Engineer: The target is maleylacetoacetate isomerase / glutathione S-transferase from Pseudomonadota.

Target sequence: MIDVYYAPTPNGHKITLFLEEAQLPYQLHRIDISAGEQFKPEFLAISPNNKTPAIVDQQPADRGAPISLFESGAILLYLAEKTGKLLSADVRERADTLQWLFWQMAGFGPMLGQNHHFNHYAPQPVPYAIDRFQKETERLYGVLNKQLHDHAWLAGNEYSIADIATYPWVVLHDRQRIDIDAFPAVKSWFERIRERPATQRAYQLAAKV

Starting minibinder: MSLDDFYEILSEEDAEELLMLIYAARQGTITDAQRQEWRDFINMYRKNGDKEAVDLLEWAAEEYGI

Co-folded model of the target and the binder:
């Protein structure tokens, strides 16, 4: 049983996407920011950064005490190793997948988040920041598009945690002022993931919680 | 409308900031400066033509007494 501490954010969707694809039993625990729940001592014990997602694996593979984790990329890696799914054991394919996972964690996600922030931030626009983050967002979509031009999936030969980490951020392309038609390989890849039954289940659960 | 719409309509950063203001309102500790911050967000979204965000924040302001 995996306990998932969650809000319906791009990073939160990574976890439910994985769990639905892997068909691993889990329970969702909504963290209500409007009630200050991210600051409760019991949540900080598993997520010291006071952010979702976080998990507790009640039945780790080593049969030891429950394992708690925060950081969406670390959670994806842990779950992939636990299940043997969505990350190849081949050293070359694994390395390829991890470089794209960290590209998403350290670059794609944070820069797209900053892009969205400066496009909508009050009290005043900051033109240099708006331009800088828009240009970086377009560059990153270009990197993604080039990779997907020659590959069905972001890394390796199969759908992986690299795709799962990246997809929820592409869902928000309108908010990032990205014309996805300008990135046809990204568009095709995005549509293929959107149509997966596990993707539909993961996003429907967000609407219910 | 519900609080879940914050995550669907706004950036994670903006949603997080605005939900913290709702928290202050629910605790009865919201300040005049925080109420002004809420109005600044509405004005920014209105200036940018983001009707969904404006509607959401106006709904929440009425719902939570901001």
């Amino acid at each position: 049983m995996i306990d998932v501490y969650y809000a319906p954010t791009p990073n939160g969707h990574k976890i439910t996407l994985f769990l639905e694809e892997a068909q691993l039993p889990y329970q969702l625990h909504r963290i209500d920011i409007s009630a200050g729940e991210q600051f409760k001592p019991e949540f900080l014990a598993i997520s010291p950064n006071n952010k979702t997602p976080a998990i507790v694996d009640q039945q780790p593979a080593d049969r030891g005490a429950p394992i708690s984790l925060f950081e969406s990329g670390a959670i994806l890696l842990y779950l992939a190793e636990k299940t043997g799914k969505l990350l190849s054991a081949d050293v070359r394919e694994r390395a390829d997948t991890l470089q794209w996972l960290f590209w998403q964690m350290a670059g794609f996600g944070p820069m797209l988040g900053q892009n969205h922030h400066f496009n909508h931030y009050a009290p005043q626009p900051v033109p240099y920041a708006i331009d800088r983050f828009q240009k970086e967002t377009e560059r990153l979509y270009g990197v993604l598009n080039k990779q997907l031009h020659d590959h069905a999936w972001l890394a390796g030969n199969e759908y992986s945690i690299a795709d799962i980490a990246t997809y929820p951020w592409v869902v928000l392309h309108d908010r990032q002022r990205i014309d996805i038609d300008a990135f046809p390989a990204v568009k095709s890849w995005f549509e293929r993931i959107r149509e997966r039954p596990a993707t539909q289940r993961a996003y429907q659960l967000a609407a219910k919680v | 409308m519900s609080l879940d719409d914050f995550y669907e309509i706004l950036s994670e950063e903006d949603a997080e900031e605005l939900l913290m203001l709702i928290y202050a309102a629910r605790q009865g500790t919201i300040t005049d400066a925080q109420r002004q911050e809420w109005r600044d967000f509405i004005n920014m979204y209105r200036k940018n033509g983001d009707k969904e965000a404006v509607d959401l924040l106006e709904w929440a302001a009425e719902e939570y007494g901001i």

Analyst: All structures and outcomes here are computed predictions, without experimental confirmation.

Engineer: In the model, does E8M+F41A tighten or loosen the complex?

Analyst: It tightens the modelled complex and becomes the parent. In binder helix 1, Glu8 grazes target Arg175, whereas Met8 grazes target Pro8 and Leu172. In helix 3, Phe41 has no lasting contact, but Ala41 rests against target Tyr121. Binder Ile9, Glu13 and Asp14 gain hydrogen bonds to target His116, Gln114 and His117, respectively. The binder may seat better overall, though neither mutation can be credited alone.

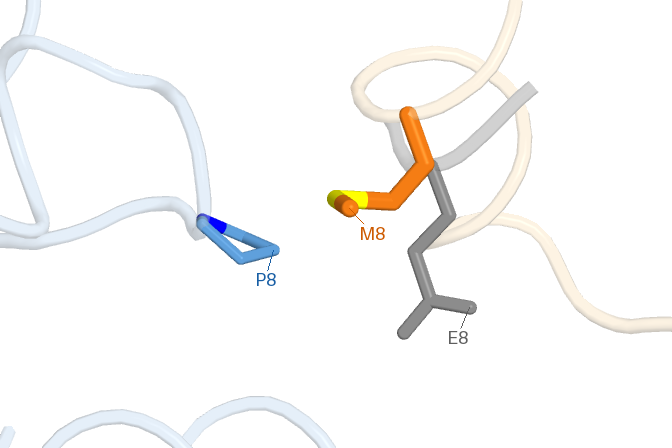
E8M near target Pro8, with the old side chain gray, the new one orange and the target blue. Only one of the repeated predictions is pictured each time, with dashes for its possible hydrogen bonds; the description keeps to bonds found in a majority of the models.

Engineer: Would I9V+A41F outcompete this new parent for the target?

Analyst: No, it is predicted to lose. The backbone of binder Ile9 hydrogen-bonds to target His116 and Arg175, while Val9 keeps only the Arg175 bond. Restoring Phe41 gives up the contact with target Tyr121, and binder Asp14 lets go of target His117. Some earlier gains are thus undone, possibly because the bulky ring hinders seating, though valine could also be responsible.

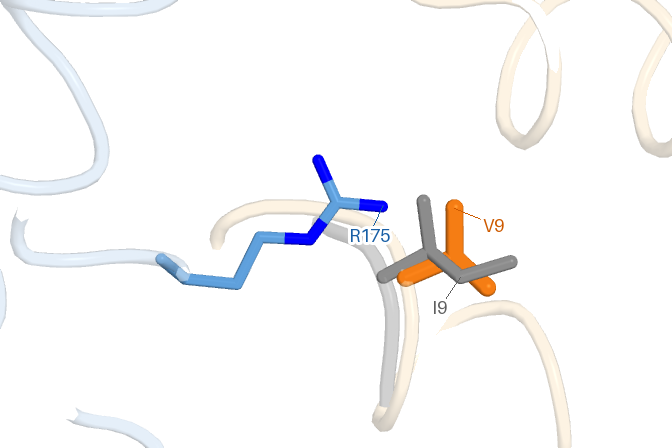
I9V beside target Arg175.

Engineer: Would S11D+M20E impair or improve recognition of the target?

Analyst: Predicted recognition is impaired. In the binder's loop, Ser11 lies against target His116 and His117; Asp11 trades the His117 contact for a salt bridge to target Arg175. In helix 2, Met20 covers target Ile33 and Phe39, while Glu20 instead hydrogen-bonds to target Gln38. Binder Glu13 also loses its bond to target Gln114. The new polar contacts may not repay the lost hydrophobic packing.

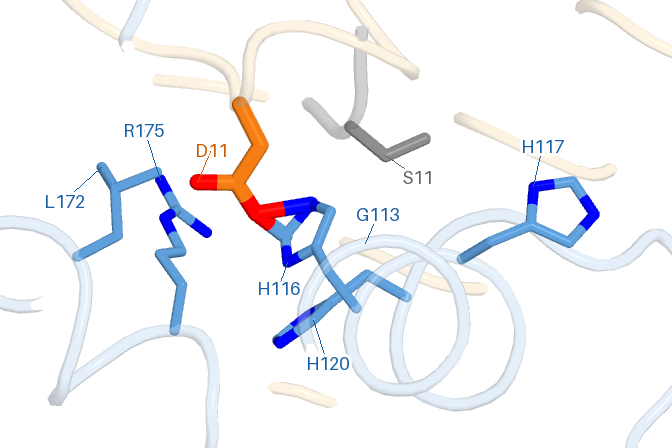
S11D with target His116, His117, Arg175 and their neighbors.

Engineer: Does E17P+M44F weaken or strengthen the association?

Analyst: It greatly weakens the predicted association. In the parent, Glu17 brushes target Tyr121 and Met44 sits against target Pro123. The variant cannot be placed reliably, so its contacts are unknown. Proline could disrupt helix 2, and a rigid ring in helix 3 may not fit where flexible methionine does.

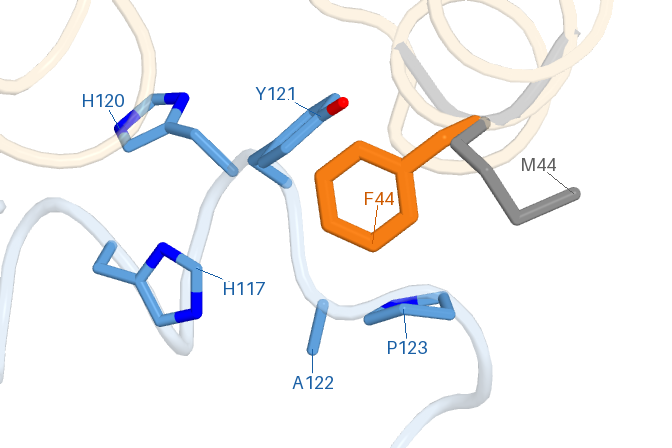
M44F overlaid on the parent's pose, near target His120, Tyr121 and Pro123.

Engineer: How does I9R+M44F compare with the parent?

Analyst: It is predicted to underperform by a wide margin, with no dependable binding arrangement. Arginine adds length and charge where binder Ile9 makes backbone bonds to target His116 and Arg175, and phenylalanine again replaces the methionine against target Pro123. Appearing in both designs makes M44F a suspect, but neither isolates it.

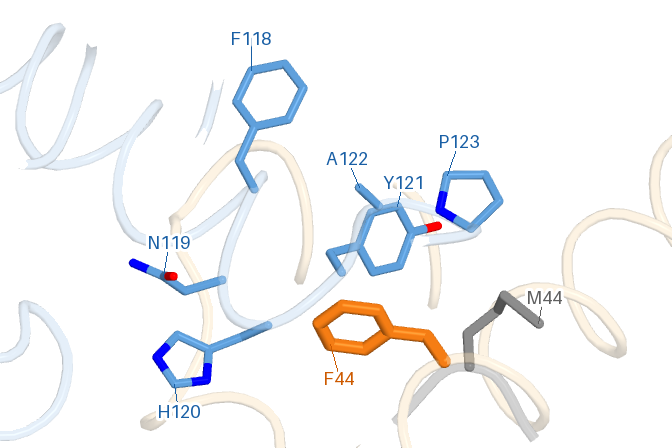
M44F alongside target residues Phe118 through Pro123.

Engineer: Does E16L make the modelled complex tighter or looser?

Analyst: Looser, in the prediction. Glu16, in binder helix 2, touches target Ile33 and forms a salt bridge with target Lys51. Leucine keeps the Ile33 contact but cannot pair with the charge, which likely explains the decline. Binder Met20 also slips off target Ile33, and binder Asn48 and Asp50 off target His120.

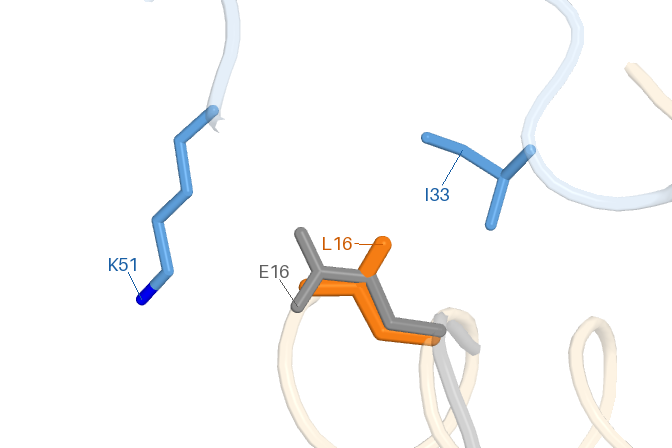
E16L with target Ile33 and Lys51.

Engineer: Would Y7T+S11T outcompete the parent?

Analyst: No, it is expected to lose badly, and its position on the target is uncertain. Binder Tyr7, in helix 1, spreads across target Ala7, Pro8, Thr9 and Ile33, a surface threonine is probably too small to cover. Thr11 also adds a branch where serine meets target His116 and His117. Either mutation could contribute.

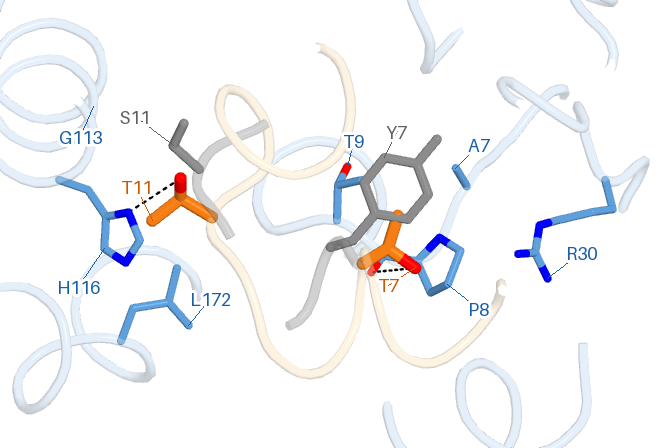
Y7T+S11T with target Ala7, Pro8, Thr9, His116 and nearby residues.

Engineer: What does Y7L alone do to recognition?

Analyst: Predicted recognition is severely impaired, and no trustworthy pose emerges. Replacing binder Tyr7 is therefore enough to cause a large loss. Leucine is hydrophobic, so that property alone seems insufficient against target Ala7, Pro8, Thr9 and Ile33. Tyrosine's reach, flat face or polar tip may matter.

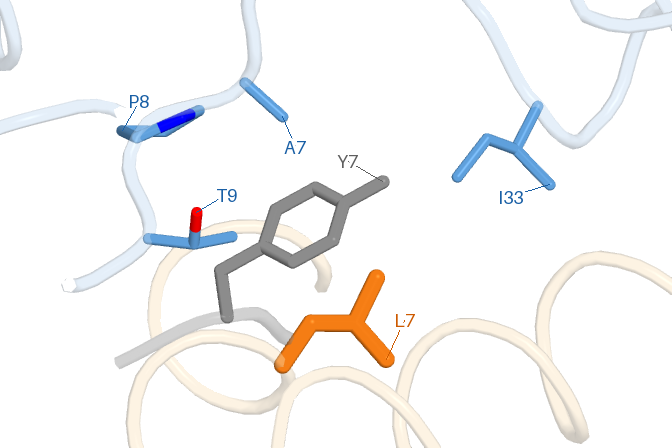
Y7L with target Ala7, Pro8, Thr9 and Ile33.

Engineer: Does L10F weaken or strengthen the association?

Analyst: It greatly strengthens the predicted association, and this design becomes the parent. Leu10, in the binder's loop, only skims target His116, whereas Phe10 settles against target His120 and Tyr121. An aromatic ring plausibly suits these ring-shaped neighbors. Binder Tyr45 also gains a hydrogen bond to the backbone of target His120. The gain comes despite binder Ala41 and Tyr45 leaving target Tyr121, and binder Glu13 losing its bond to target Gln114.

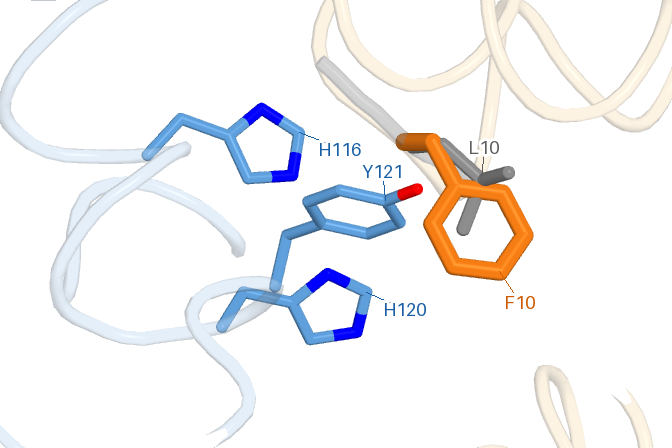
L10F with target His116, His120 and Tyr121.

Engineer: Evaluate M8N+R26T against that parent.

Analyst: It is predicted to fall far short, with no reliable placement. Binder Met8 has only glancing contact with target Leu172 and Arg175. Arg26, in helix 2, forms a salt bridge with target Asp32 and hydrogen-bonds to both the backbone and side chain of target Ser34. Threonine lacks that reach and charge, making R26T the likelier cause, though it is not isolated.

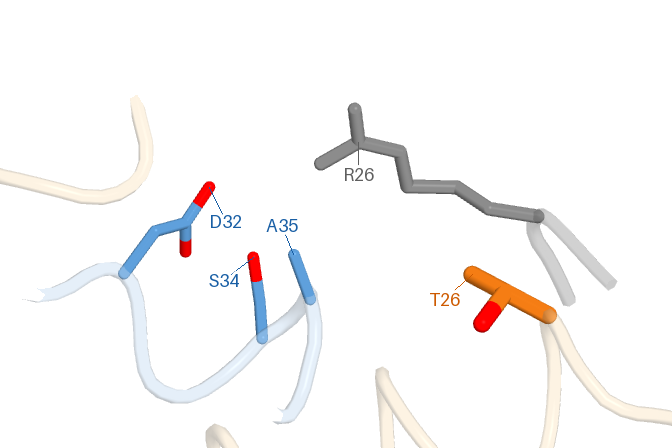
R26T with target Asp32, Ser34 and Ala35.

Engineer: In the model, does Y45F+D50M tighten or loosen the complex?

Analyst: It loosens the modelled complex. Phe45, in binder helix 3, contacts target His120 and Tyr121 but loses tyrosine's hydrogen bond to the His120 backbone. In the following loop, Met50 leans on His120, giving up Asp50's hydrogen bond there and its salt bridge to target Arg175. Binder Glu17 also loses its bond to target Tyr121. Extra packing seems a poor substitute for these polar links.

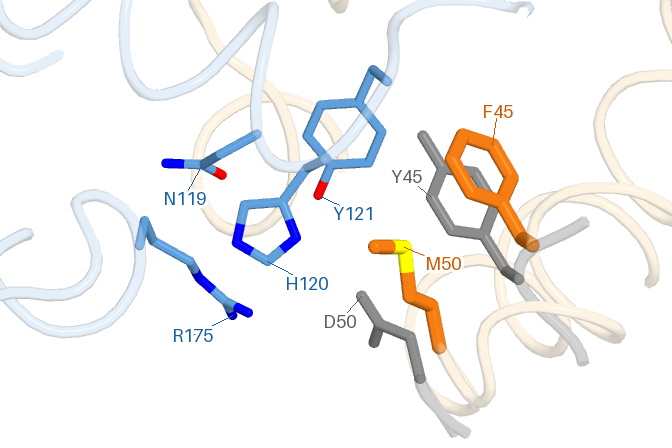
Y45F+D50M with target Asn119, His120, Tyr121 and Arg175.

Engineer: Would D50I alone outcompete the parent?

Analyst: No, it is predicted to lose. Like methionine, binder Ile50 touches target His120 without hydrogen-bonding to it or pairing with target Arg175. In both designs binder Met8 gains a backbone bond to Arg175, apparently too little to compensate. With Tyr45 retained, this suggests that binder position 50 itself prefers a polar or acidic group.

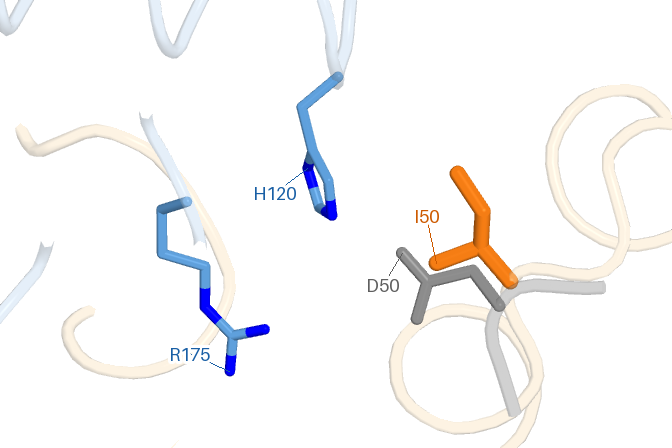
D50I with target His120 and Arg175.

Engineer: Would F10L+E17Q improve or impair recognition?

Analyst: It sharply impairs predicted recognition. Binder Gln17 preserves Glu17's hydrogen bond to target Tyr121, but Leu10 abandons target His120 and Tyr121 for a faint touch on His116. Binder Ser11 loses its backbone bond to His116, and binder Leu18 its contact with Tyr121. Given the effect of L10F alone, removing the ring is probably the main cause.

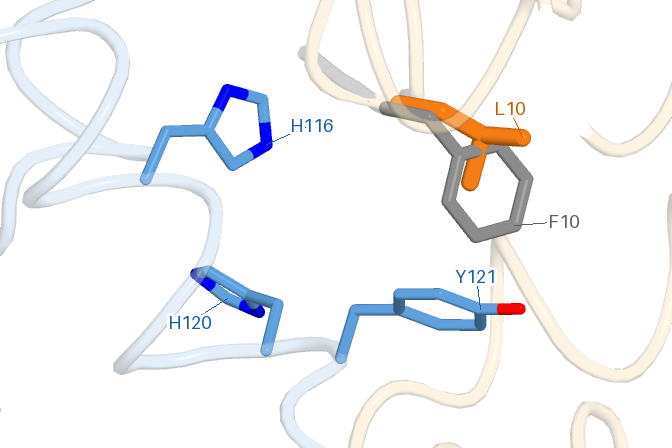
F10L with target His116, His120 and Tyr121.

Engineer: Does Y7Q weaken or strengthen the association?

Analyst: It weakens the computed association. Binder Gln7 still meets target Pro8 and Thr9 but loses tyrosine's contact with target Ala7. Binder Phe10 also comes off target Tyr121. Glutamine may cover only part of the surface that the ring fills. The decline is milder than with leucine, but the parents differ, so the replacements cannot be ranked directly.

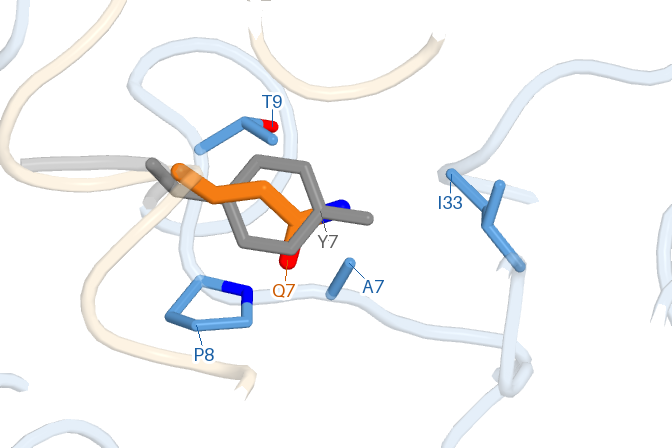
Y7Q with target Ala7, Pro8, Thr9 and Ile33.

Engineer: How does L19V+M20G compare with the parent?

Analyst: It is expected to do far worse. In the parent's helix 2, Leu19 lies against target Ile33 and Ser34, and Met20 against target Ile33 and Phe39. The variant's pose is too uncertain to assign contacts. Shrinking both side chains probably strips away hydrophobic packing, and glycine may also destabilize the helix.

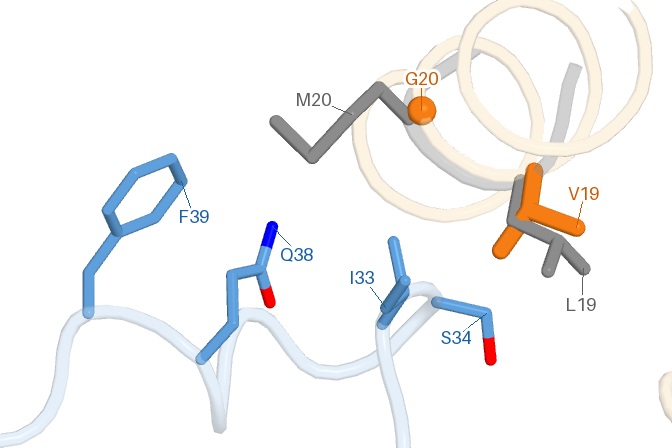
L19V+M20G overlaid on the parent's pose, with target Ile33, Ser34, Gln38 and Phe39.

Engineer: Does L3N+A53S tighten or loosen the modelled complex?

Analyst: It is predicted to tighten it, and both mutations are kept. In binder helix 1, Leu3 grazes target Asp32 and Ser34, while Asn3 hydrogen-bonds to Ser34. In helix 4, Ser53 turns alanine's light contact with target His120 into a hydrogen bond. Binder Met8 and Glu12 gain bonds to target Arg175 and Asn11, respectively, although binder Asp50 loses its salt bridge and Glu17 its bond to target Tyr121. Small polar groups seem to suit both sites, but their contributions cannot be separated.

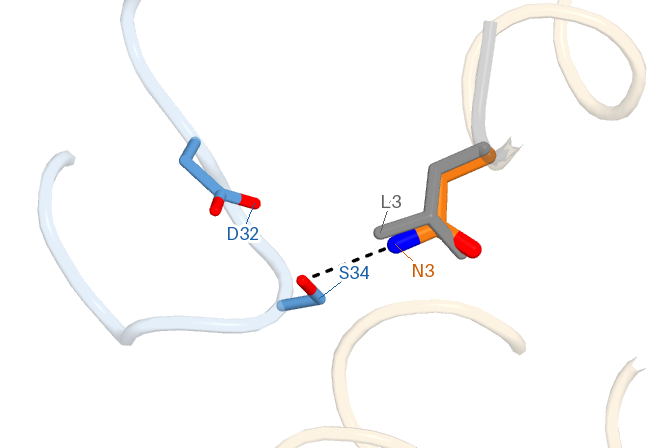
L3N with target Asp32 and Ser34.

Engineer: Which design is best overall?

Analyst: The one carrying L3N+E8M+L10F+F41A+A53S. It is predicted to bind far better than the start, with a confidently modelled interface.

Final sequence: MSNDDFYMIFSEEDAEELLMLIYAARQGTITDAQRQEWRDAINMYRKNGDKESVDLLEWAAEEYGI

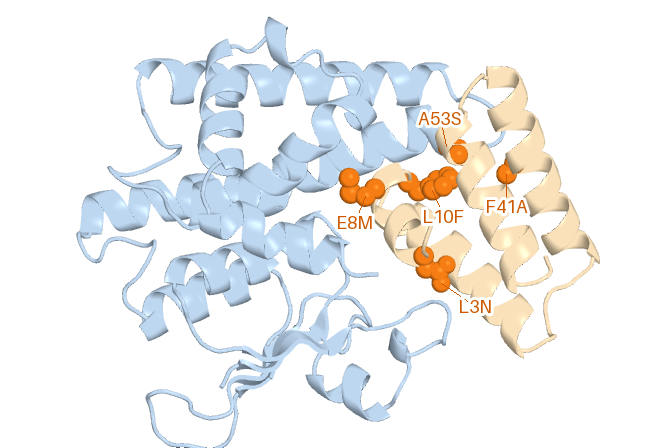
The final complex, with the target pale blue, the binder pale orange and side chains that differ from the start as orange spheres.

Engineer: What does this target want from a binder?

Analyst: The predictions favor aromatic side chains at binder positions 7 and 10: tyrosine across target Ala7, Pro8 and Thr9, and phenylalanine against target His120 and Tyr121. Single mutations also support acidic Glu16 opposite target Lys51, and Asp50 hydrogen-bonded to target His120. In the final design, binder Glu52 supplies the salt bridge to target Arg175.

Less directly, paired mutations favor hydrophobic Leu19 and Met20 over the target's Ile33 and Phe39 patch, and Arg26 reaching target Asp32 and Ser34. They also point to hydrogen-bonding groups at binder positions 3, 45 and 53, and a small residue at 41.

The predictions argue against removing the rings at binder positions 7 and 10, making 16 or 50 hydrophobic, or shrinking 19 and 20 together. Proline or glycine in helix 2 and phenylalanine at 44 also look risky, though each appears only alongside another mutation.